Substitutions in a minibinder against a bacterial PIN family toxin

The surface that the binder covered was formed by the target's C-terminal helix and the strands beside it, a largely hydrophobic patch with charged residues around its rim. The target was a putative PIN family toxin component of a bacterial toxin-antitoxin system, and the binder was a 90-residue miniprotein. All structures and outcomes here came from a structural model, so they are plausible predictions that have not been verified by measurement.

Target sequence: MRVVLDTNVLVSGLLWDGPPNQLLKWGRDGMLEIISCEAAVAEAKRVIEYPKFSRRISALDISPGQILAYLMNLVTYVPPPTSIPPVIAEDPADDLFLALAVENQGCLIVSGDQHLLSLKEHNRIPIVAPGEAVDVINAIRELRTP

Starting binder: NPLTYEERERRREERRRNRERGELEDFDENGLAIEVRRDEEGRLYLAVYQRTNPGGPTPEYREWRVDLGSPSTERPSIAAIRAAIARLRQ

Here is the predicted structure of the unmutated complex.
Amino acid sequence: MRVVLDTNVLVSGLLWDGPPNQLLKWGRDGMLEIISCEAAVAEAKRVIEYPKFSRRISALDISPGQILAYLMNLVTYVPPPTSIPPVIAEDPADDLFLALAVENQGCLIVSGDQHLLSLKEHNRIPIVAPGEAVDVINAIRELRTP
Amino acid sequence: NPLTYEERERRREERRRNRERGELEDFDENGLAIEVRRDEEGRLYLAVYQRTNPGGPTPEYREWRVDLGSPSTERPSIAAIRAAIARLRQ
Repeated sequence: MRVVLDTNVLVSGLLWDGPPNQLLKWGRDGMLEIISCEAAVAEAKRVIEYPKFSRRISALDISPGQILAYLMNLVTYVPPPTSIPPVIAEDPADDLFLALAVENQGCLIVSGDQHLLSLKEHNRIPIVAPGEAVDVINAIRELRTP
Repeated sequence: NPLTYEERERRREERRRNRERGELEDFDENGLAIEVRRDEEGRLYLAVYQRTNPGGPTPEYREWRVDLGSPSTERPSIAAIRAAIARLRQ
């Protein structure tokens, strides 16, 4: 199953327990294909380096470099999108994740951002909150369990 | 172990052709395909498809809907769908 996670879902999953972290664990374990690219990983790196996360990163007792190495090993890299149509006027950075999903036959777009969530879907690809994504994937796993 | 670039490109192109034909993109080795959808009320559900004529000239499949909210008495549970899939595989 191919999923696209926005920057905040990636960062939350790297730093805290909860639904975003569960999605990253499934990506690490090969149960999900987390589609990403160089620009999306670079943005996650930039966000993790914000001073407001330094206390949390120190509490984890690992370096930002180790966190980013973990991220790079759990995502599936794809080429940058061939086009990024403007959809979210207030946050053009989110248009990258929509384009990644469209060009890579994404099954699900995961975001906590109300601008993305209010779309409900993009090109017939559902946009869901992290908790909804966990519920969907658990239902799929239950159906496929022998 | 990640797929090679060529393998990813071949799989991407195959999925694209299936989508353009209006065919389901991925049946697994058990003939099962699952799509996540929203209904007209914006509610999430699973569209579950089981291939019933493996190797046939025209794809035939059985379809179920799994609601991810409250259970429906008019629709089979996940357990019932799994049992039906197991019988079709025999």

Each mutant was made from the incumbent, meaning the best design up to that point. All substitutions were in the binder.

The first mutant changed R to V at position 19, V to N at 36 and I to T at 78. R19 had grazed target Q105, V36 on the first strand had packed against target L108, P126 and V136, and I78 on the second helix had rested on target A139, E142 and L143. It scored far below the starting design. No reliable pose emerged, probably because polar groups suited those hydrophobic contacts poorly.

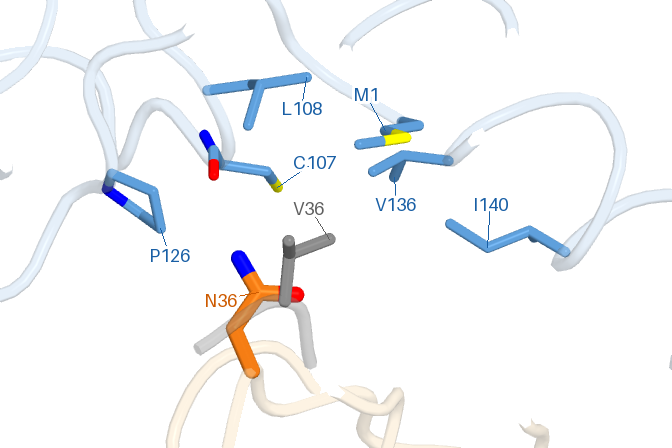
V to N at position 36, overlaid on the earlier pose near target L108, P126 and V136, with the old side chain gray, the new one orange and target residues blue. In every panel, a dashed line is a polar contact in that particular model; the discussion ignores those that don't recur across predictions.

Next came E to A at position 25 and S to P at 72. The loop residue E25 had brushed target R2 and Q105, while S72 had no lasting contact. Predicted binding was essentially unchanged, and the incumbent stayed. Neither new residue engaged the target, which suggested that E25 contributed little in this design.

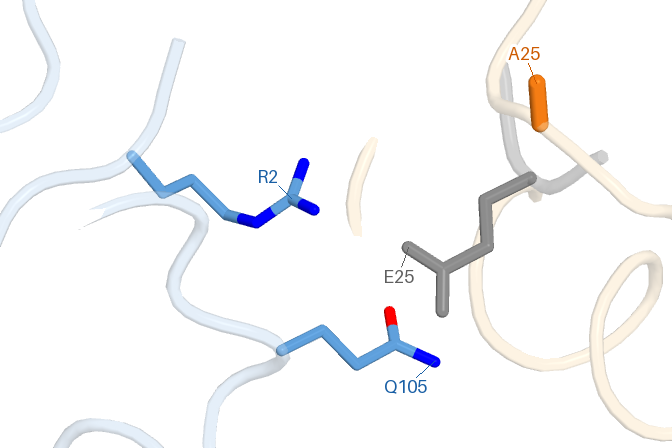
E to A at position 25, with target R2 and Q105.

Another mutant combined R to Y at position 19, V to I at 48 and R to L at 82. R19 and V48 had only skimmed target Q105 and L143, respectively. R82, on the second helix, had hydrogen-bonded to the backbone of target E142, T145 and P146. The set was predicted to impair binding severely. I48 still skimmed L143, but Y19 and L82 made no steady contact, and binder D28 lost its salt bridge to target R144. A leucine side chain cannot donate hydrogen bonds, which may have loosened the hold on the target's tail.

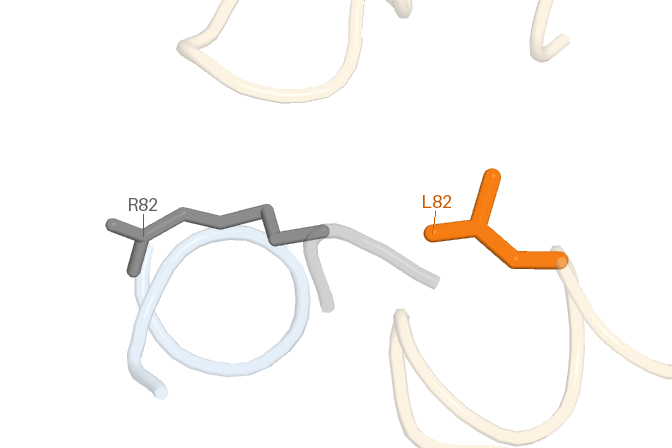
R to L at position 82, with the old binder overlaid on the new pose and no target residue close enough to draw.

L to E at position 46 was paired with L to Y at 68. L46, on the second strand, had lain against target A139 and I140, and the loop residue L68 against target V136. The pair was expected to hurt badly. The model could not place the binder with confidence, plausibly because burying a carboxylate against a nonpolar helix face is costly.

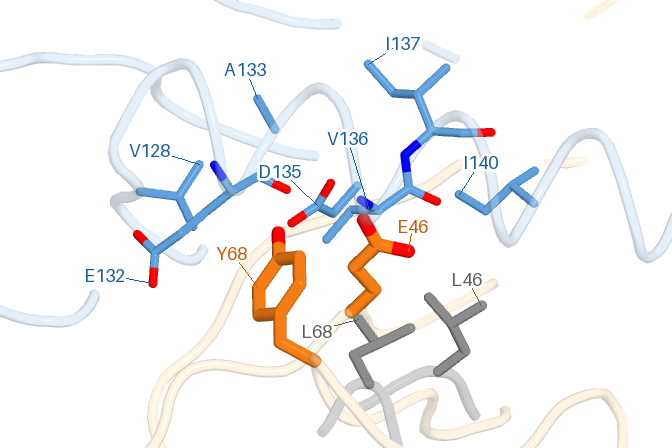
L to E at position 46 and L to Y at 68, overlaid on the earlier pose near target V136 and I140.

The next substitutions were R to F at position 12, D to E at 28 and R to W at 37. R12 and R37 had lightly touched target P79 and P126, respectively, and D28 had formed the salt bridge with target R144. Together they were predicted to destabilize the complex greatly. No dependable pose remained. Glutamate preserved the charge and the arginines had been peripheral, so the contacts offered no clear explanation.

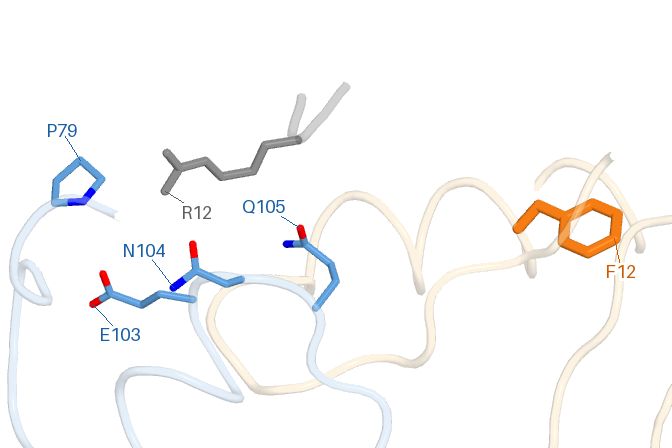
R to F at position 12, overlaid on the earlier pose near target P79 and Q105.

I to V at position 34 came with L to I at 68 and R to M at 82. I34, on the first strand, had packed against target I140, L143 and R144, L68 against target V136, and R82 had bonded to the target's tail. This mutant scored below the incumbent. V34 reached only L143, and M82 had no stable contact. I68 spread across target D135, V136 and A139, and binder R38 and R75 gained salt bridges to target E132 and E142, but these gains apparently did not repay the losses.

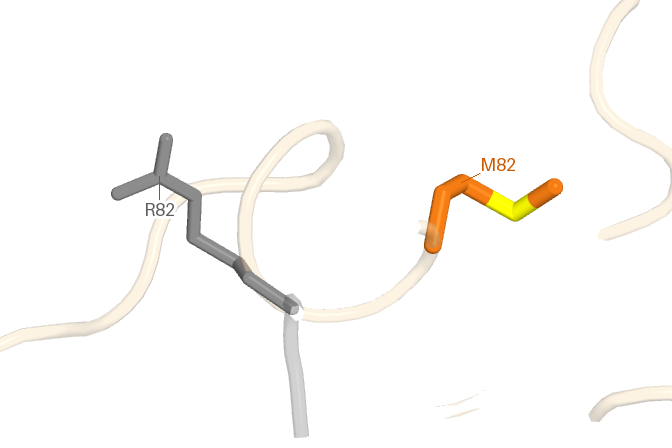
R to M at position 82, with the old binder overlaid on the new pose and no target residue within drawing range.

Then D went to S at position 28 and R to K at 38. D28 had paired with target R144. R38, on the first strand, had packed on target K120 and hydrogen-bonded to the backbone of K120 and I127. A large loss of binding was predicted. K38 kept those contacts, while S28 merely lay against R144, and binder D26 lost its salt bridge to target R2. Weaker charge pairing was a likely cause, though lysine may also have been an imperfect substitute.

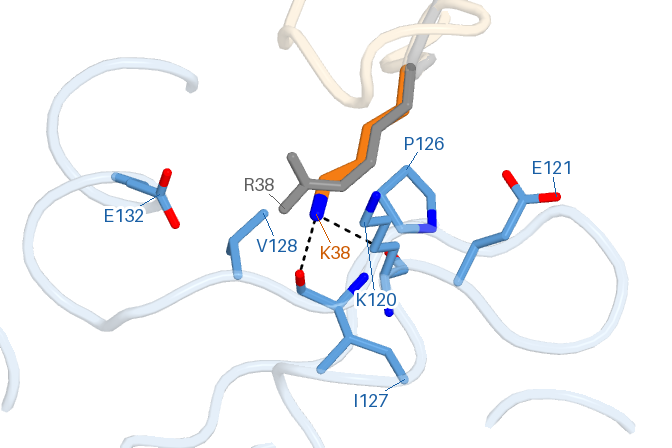
R to K at position 38, with target K120, P126 and I127.

D to Y at position 28 was tried with I to H at 81, altering the partner of target R144 and a helix residue that had packed on target L143. These were expected to hurt. The pose shifted, with Y28 lying on target I140 and R144 and H81 making no lasting contact. Binder I78 and R82 also came off L143, so the cost probably reflected both the missing charge and a poorly seated helix.

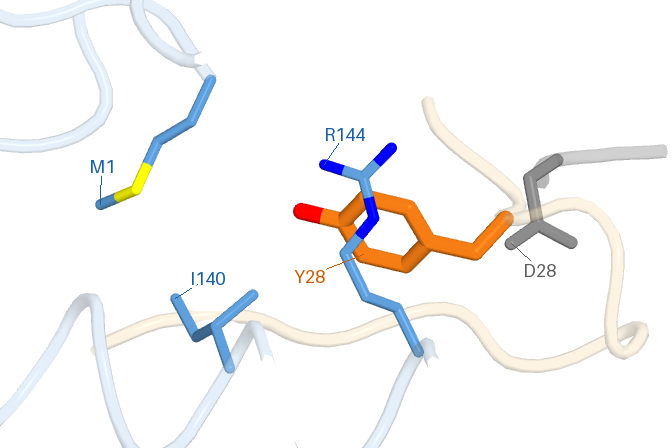
D to Y at position 28, with target M1, I140 and R144.

The following mutant had R to Y at position 15 and R to Q at 38. R15, on the first helix, had sat against the like-charged target R2, and R38 had bonded to the backbone of target K120 and I127. It scored well below the incumbent. The binder moved, Y15 settled on target Q105, and the salt bridge from binder D26 to R2 disappeared. Q38 kept the bond to K120 but not to I127, perhaps for lack of reach.

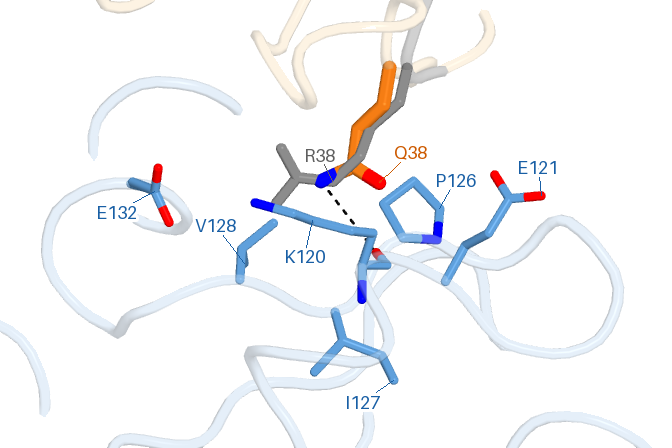
R to Q at position 38, with target K120, P126 and I127.

Two second-strand residues changed together, L to M at position 44 and L to F at 46. L44 had covered target V128 and E132, and L46 target A139 and I140. The predicted effect was strong destabilization of the complex, with no trustworthy pose. Both replacements were hydrophobic, so shape seemed to matter here as well as polarity.

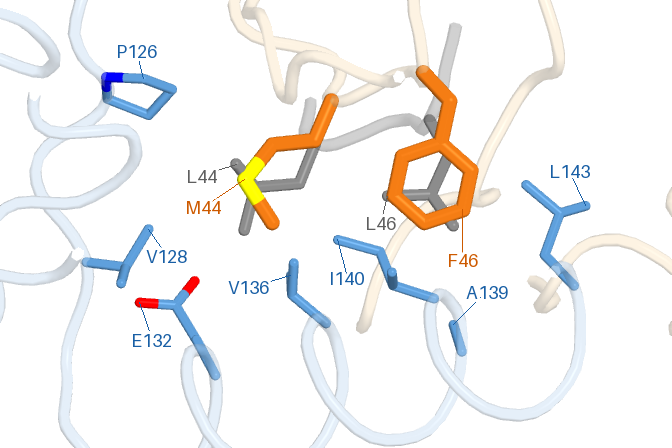
L to M at position 44 and L to F at 46, with target V128, E132, A139 and I140.

D to P at position 26 accompanied R to A at 38. D26 had formed a loop salt bridge with target R2, and R38 had bonded to the target backbone at K120 and I127. Binding was predicted to be greatly impaired. The model settled on no pose, plausibly because neither new side chain could supply those polar interactions.

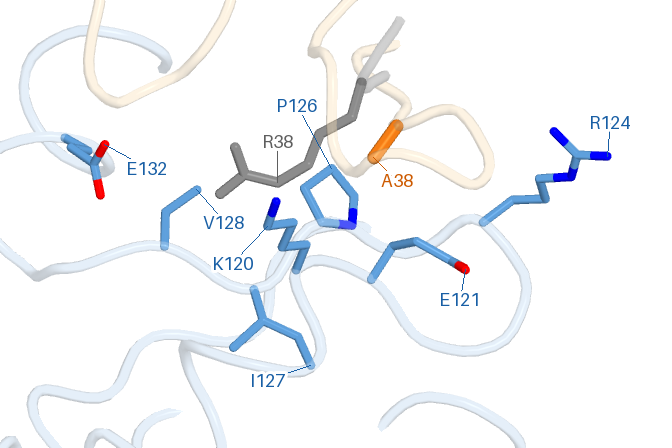
R to A at position 38, overlaid on the earlier pose near target K120 and I127.

Next were Q to L at position 50 and I to V at 81. Q50, on the second strand, had no steady target contact, and I81 had packed on target L143. The mutant scored above the incumbent and replaced it, carrying both substitutions forward. V81 still touched L143, and L50 stayed clear of the target. The contacts did not explain the gain, although a better fit within the binder was possible.

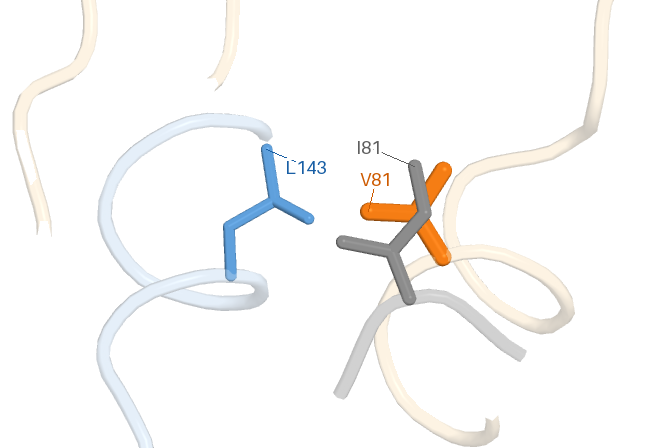
I to V at position 81, with target L143.

R to K at position 37 was then joined by V to Y at 81. R37 had grazed target P126, and V81 had rested on target L143. This combination was expected to hurt considerably. Both new residues kept those contacts, but binder R82 came off L143 and binder R19 off target Q105. As with histidine earlier, a ring at 81 may have been too bulky for the helix to sit properly.

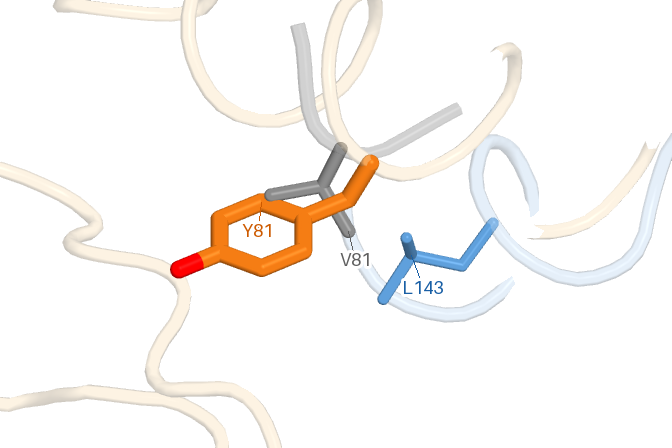
V to Y at position 81, with target L143.

Another mutant carried E to Q at position 35, T to S at 73 and A to E at 84, none of which had consistently touched the target. It scored about level with the incumbent and was not kept. The new residues also stayed out of the interface, which probably explained the tolerance.

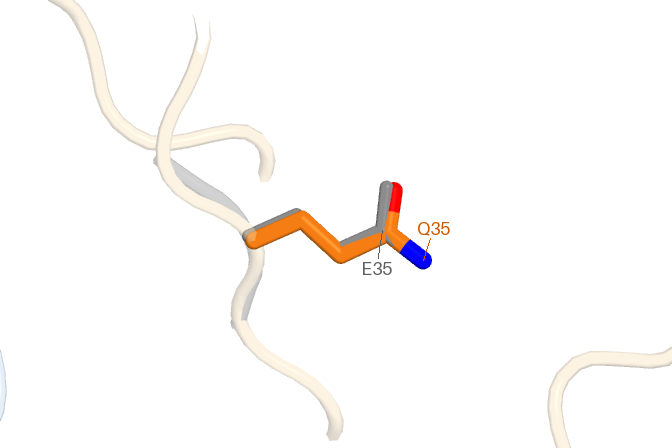
E to Q at position 35, with no target residue near enough to draw.

R to Y at position 38 was combined with L to R at 46. R38 had bonded to target K120 and I127, and L46 had packed on target A139 and I140. The complex was predicted to be much less stable, and no convincing pose was found. Likely reasons were a charge on the hydrophobic face and a rigid ring unable to reproduce arginine's hydrogen bonds.

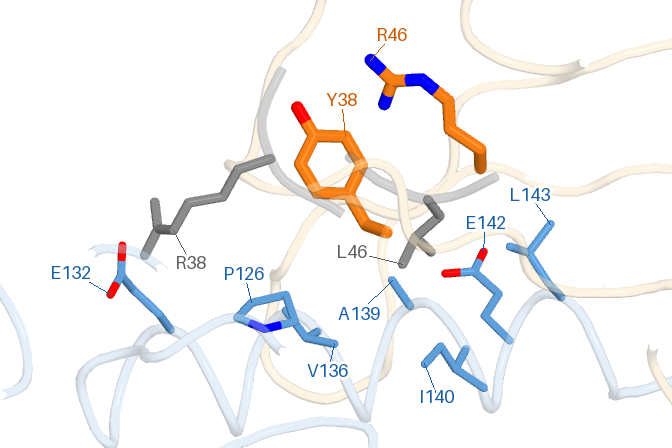
R to Y at position 38 and L to R at 46, overlaid on the earlier pose near target P126, A139 and I140.

Then came R to S at position 19 and L to Y at 32. In the incumbent, R19 had packed on target Q105 near R2, and L32, on the first strand, had leaned on target R144. The pair was predicted to impair binding. S19 lost contact and Y32 only brushed L143 and R144, suggesting that packing at the rim also counted.

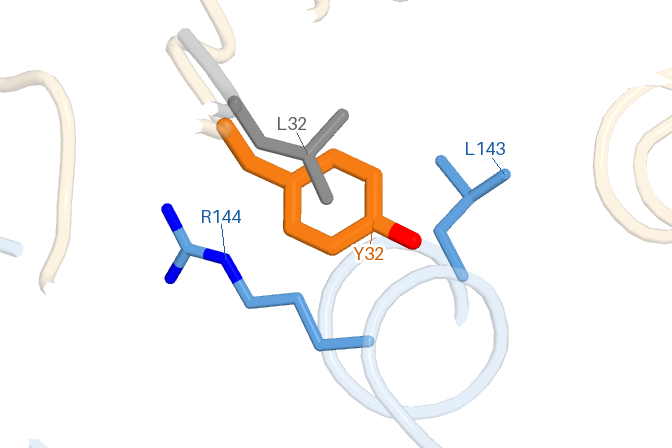
L to Y at position 32, with target L143 and R144.

A to G at position 33 went in with V to T at 36 and L to R at 46. A33 had skimmed target R144, V36 had sat on target L108, P126 and V136, and L46 on target A139 and I140. The score fell far below the incumbent's, and the pose was uncertain. Arginine at 46 was again suspect, so the effect of threonine's added hydroxyl could not be separated.

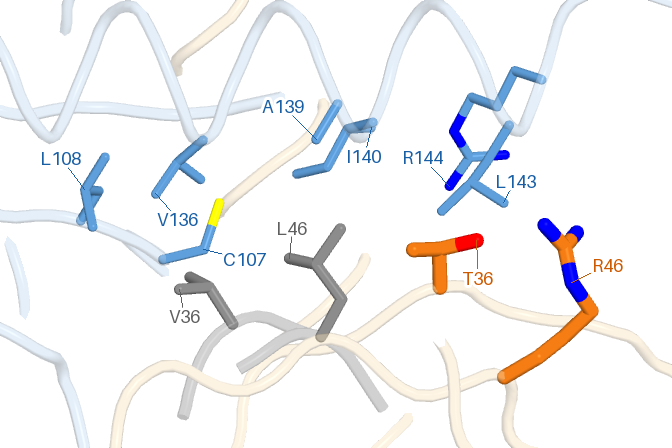
V to T at position 36 and L to R at 46, overlaid on the earlier pose near target L108, V136 and I140.

The next mutant changed N to M at position 1, D to P at 67 on the third strand and P to R at 76 on the second helix. None had held a steady target contact. These substitutions were predicted to improve binding, and all were carried into a new incumbent. The new residues stayed off the target, while binder L44 moved from target E132 to P126. The benefit may have come through the binder's own conformation, but the contacts did not establish that.

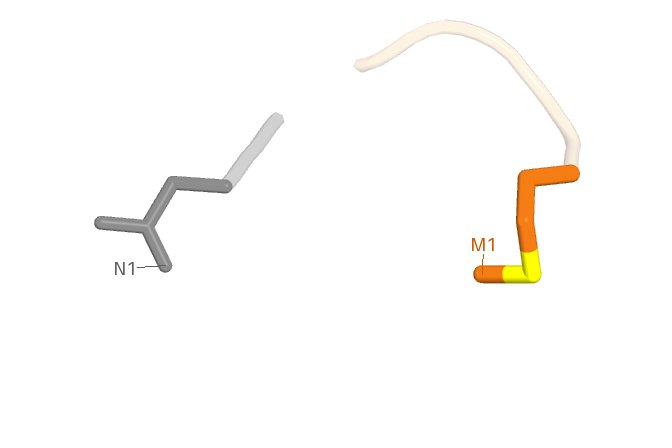
N to M at position 1, with the old binder overlaid on the new pose and no target residue close enough to draw.

D to T at position 28 was tested with A to I at 33 and V to Q at 36. D28 had paired with target R144, A33 had brushed it, and V36 had packed on target L108, P126 and V136. They were expected to hurt greatly. No reliable pose appeared, consistent with losing a salt bridge while pushing an amide into a nonpolar site.

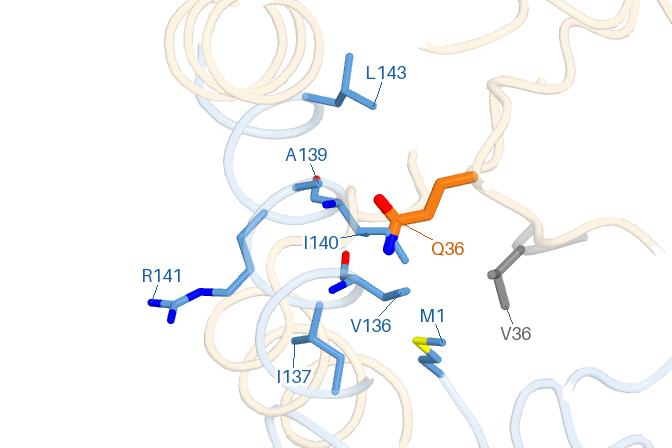
V to Q at position 36, overlaid on the earlier pose near target V136 and I140.

The best design overall therefore carried N to M at position 1, Q to L at 50, D to P at 67, P to R at 76 and I to V at 81. It scored far above the start, with a confidently predicted interface.

Final binder: MPLTYEERERRREERRRNRERGELEDFDENGLAIEVRRDEEGRLYLAVYLRTNPGGPTPEYREWRVPLGSPSTERRSIAAVRAAIARLRQ

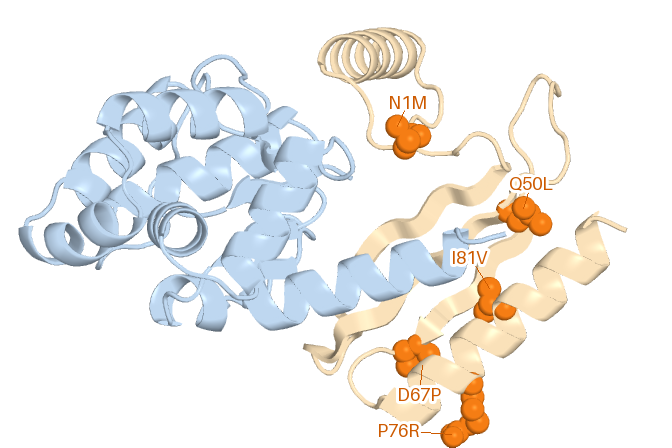
The whole final complex, with the target pale blue, the binder pale orange and the side chains that differ from the start as orange spheres.

For this target, the predictions favored a closely fitted aliphatic center. Binder V36 covered target L108, P126 and V136, L44 covered P126 and V128, and I34, L46, I78 and V81 lined the target helix around A139, I140 and L143. At the rim, they favored acidic residues at binder positions 26 and 28 for target R2 and R144, and arginines at 38 and 82 to hydrogen-bond to the target backbone. In the final model, binder E25 also paired with target R2, and binder R12 and R15 with target E33.

The predictions argued against polar or charged side chains at 36 and 46, rings at 46 and 81, and replacing the arginine at 38 or 82. Every mutant changed several positions, so these were patterns and no single substitution was isolated. Both predicted gains left the central contacts largely intact and mostly altered residues outside the interface.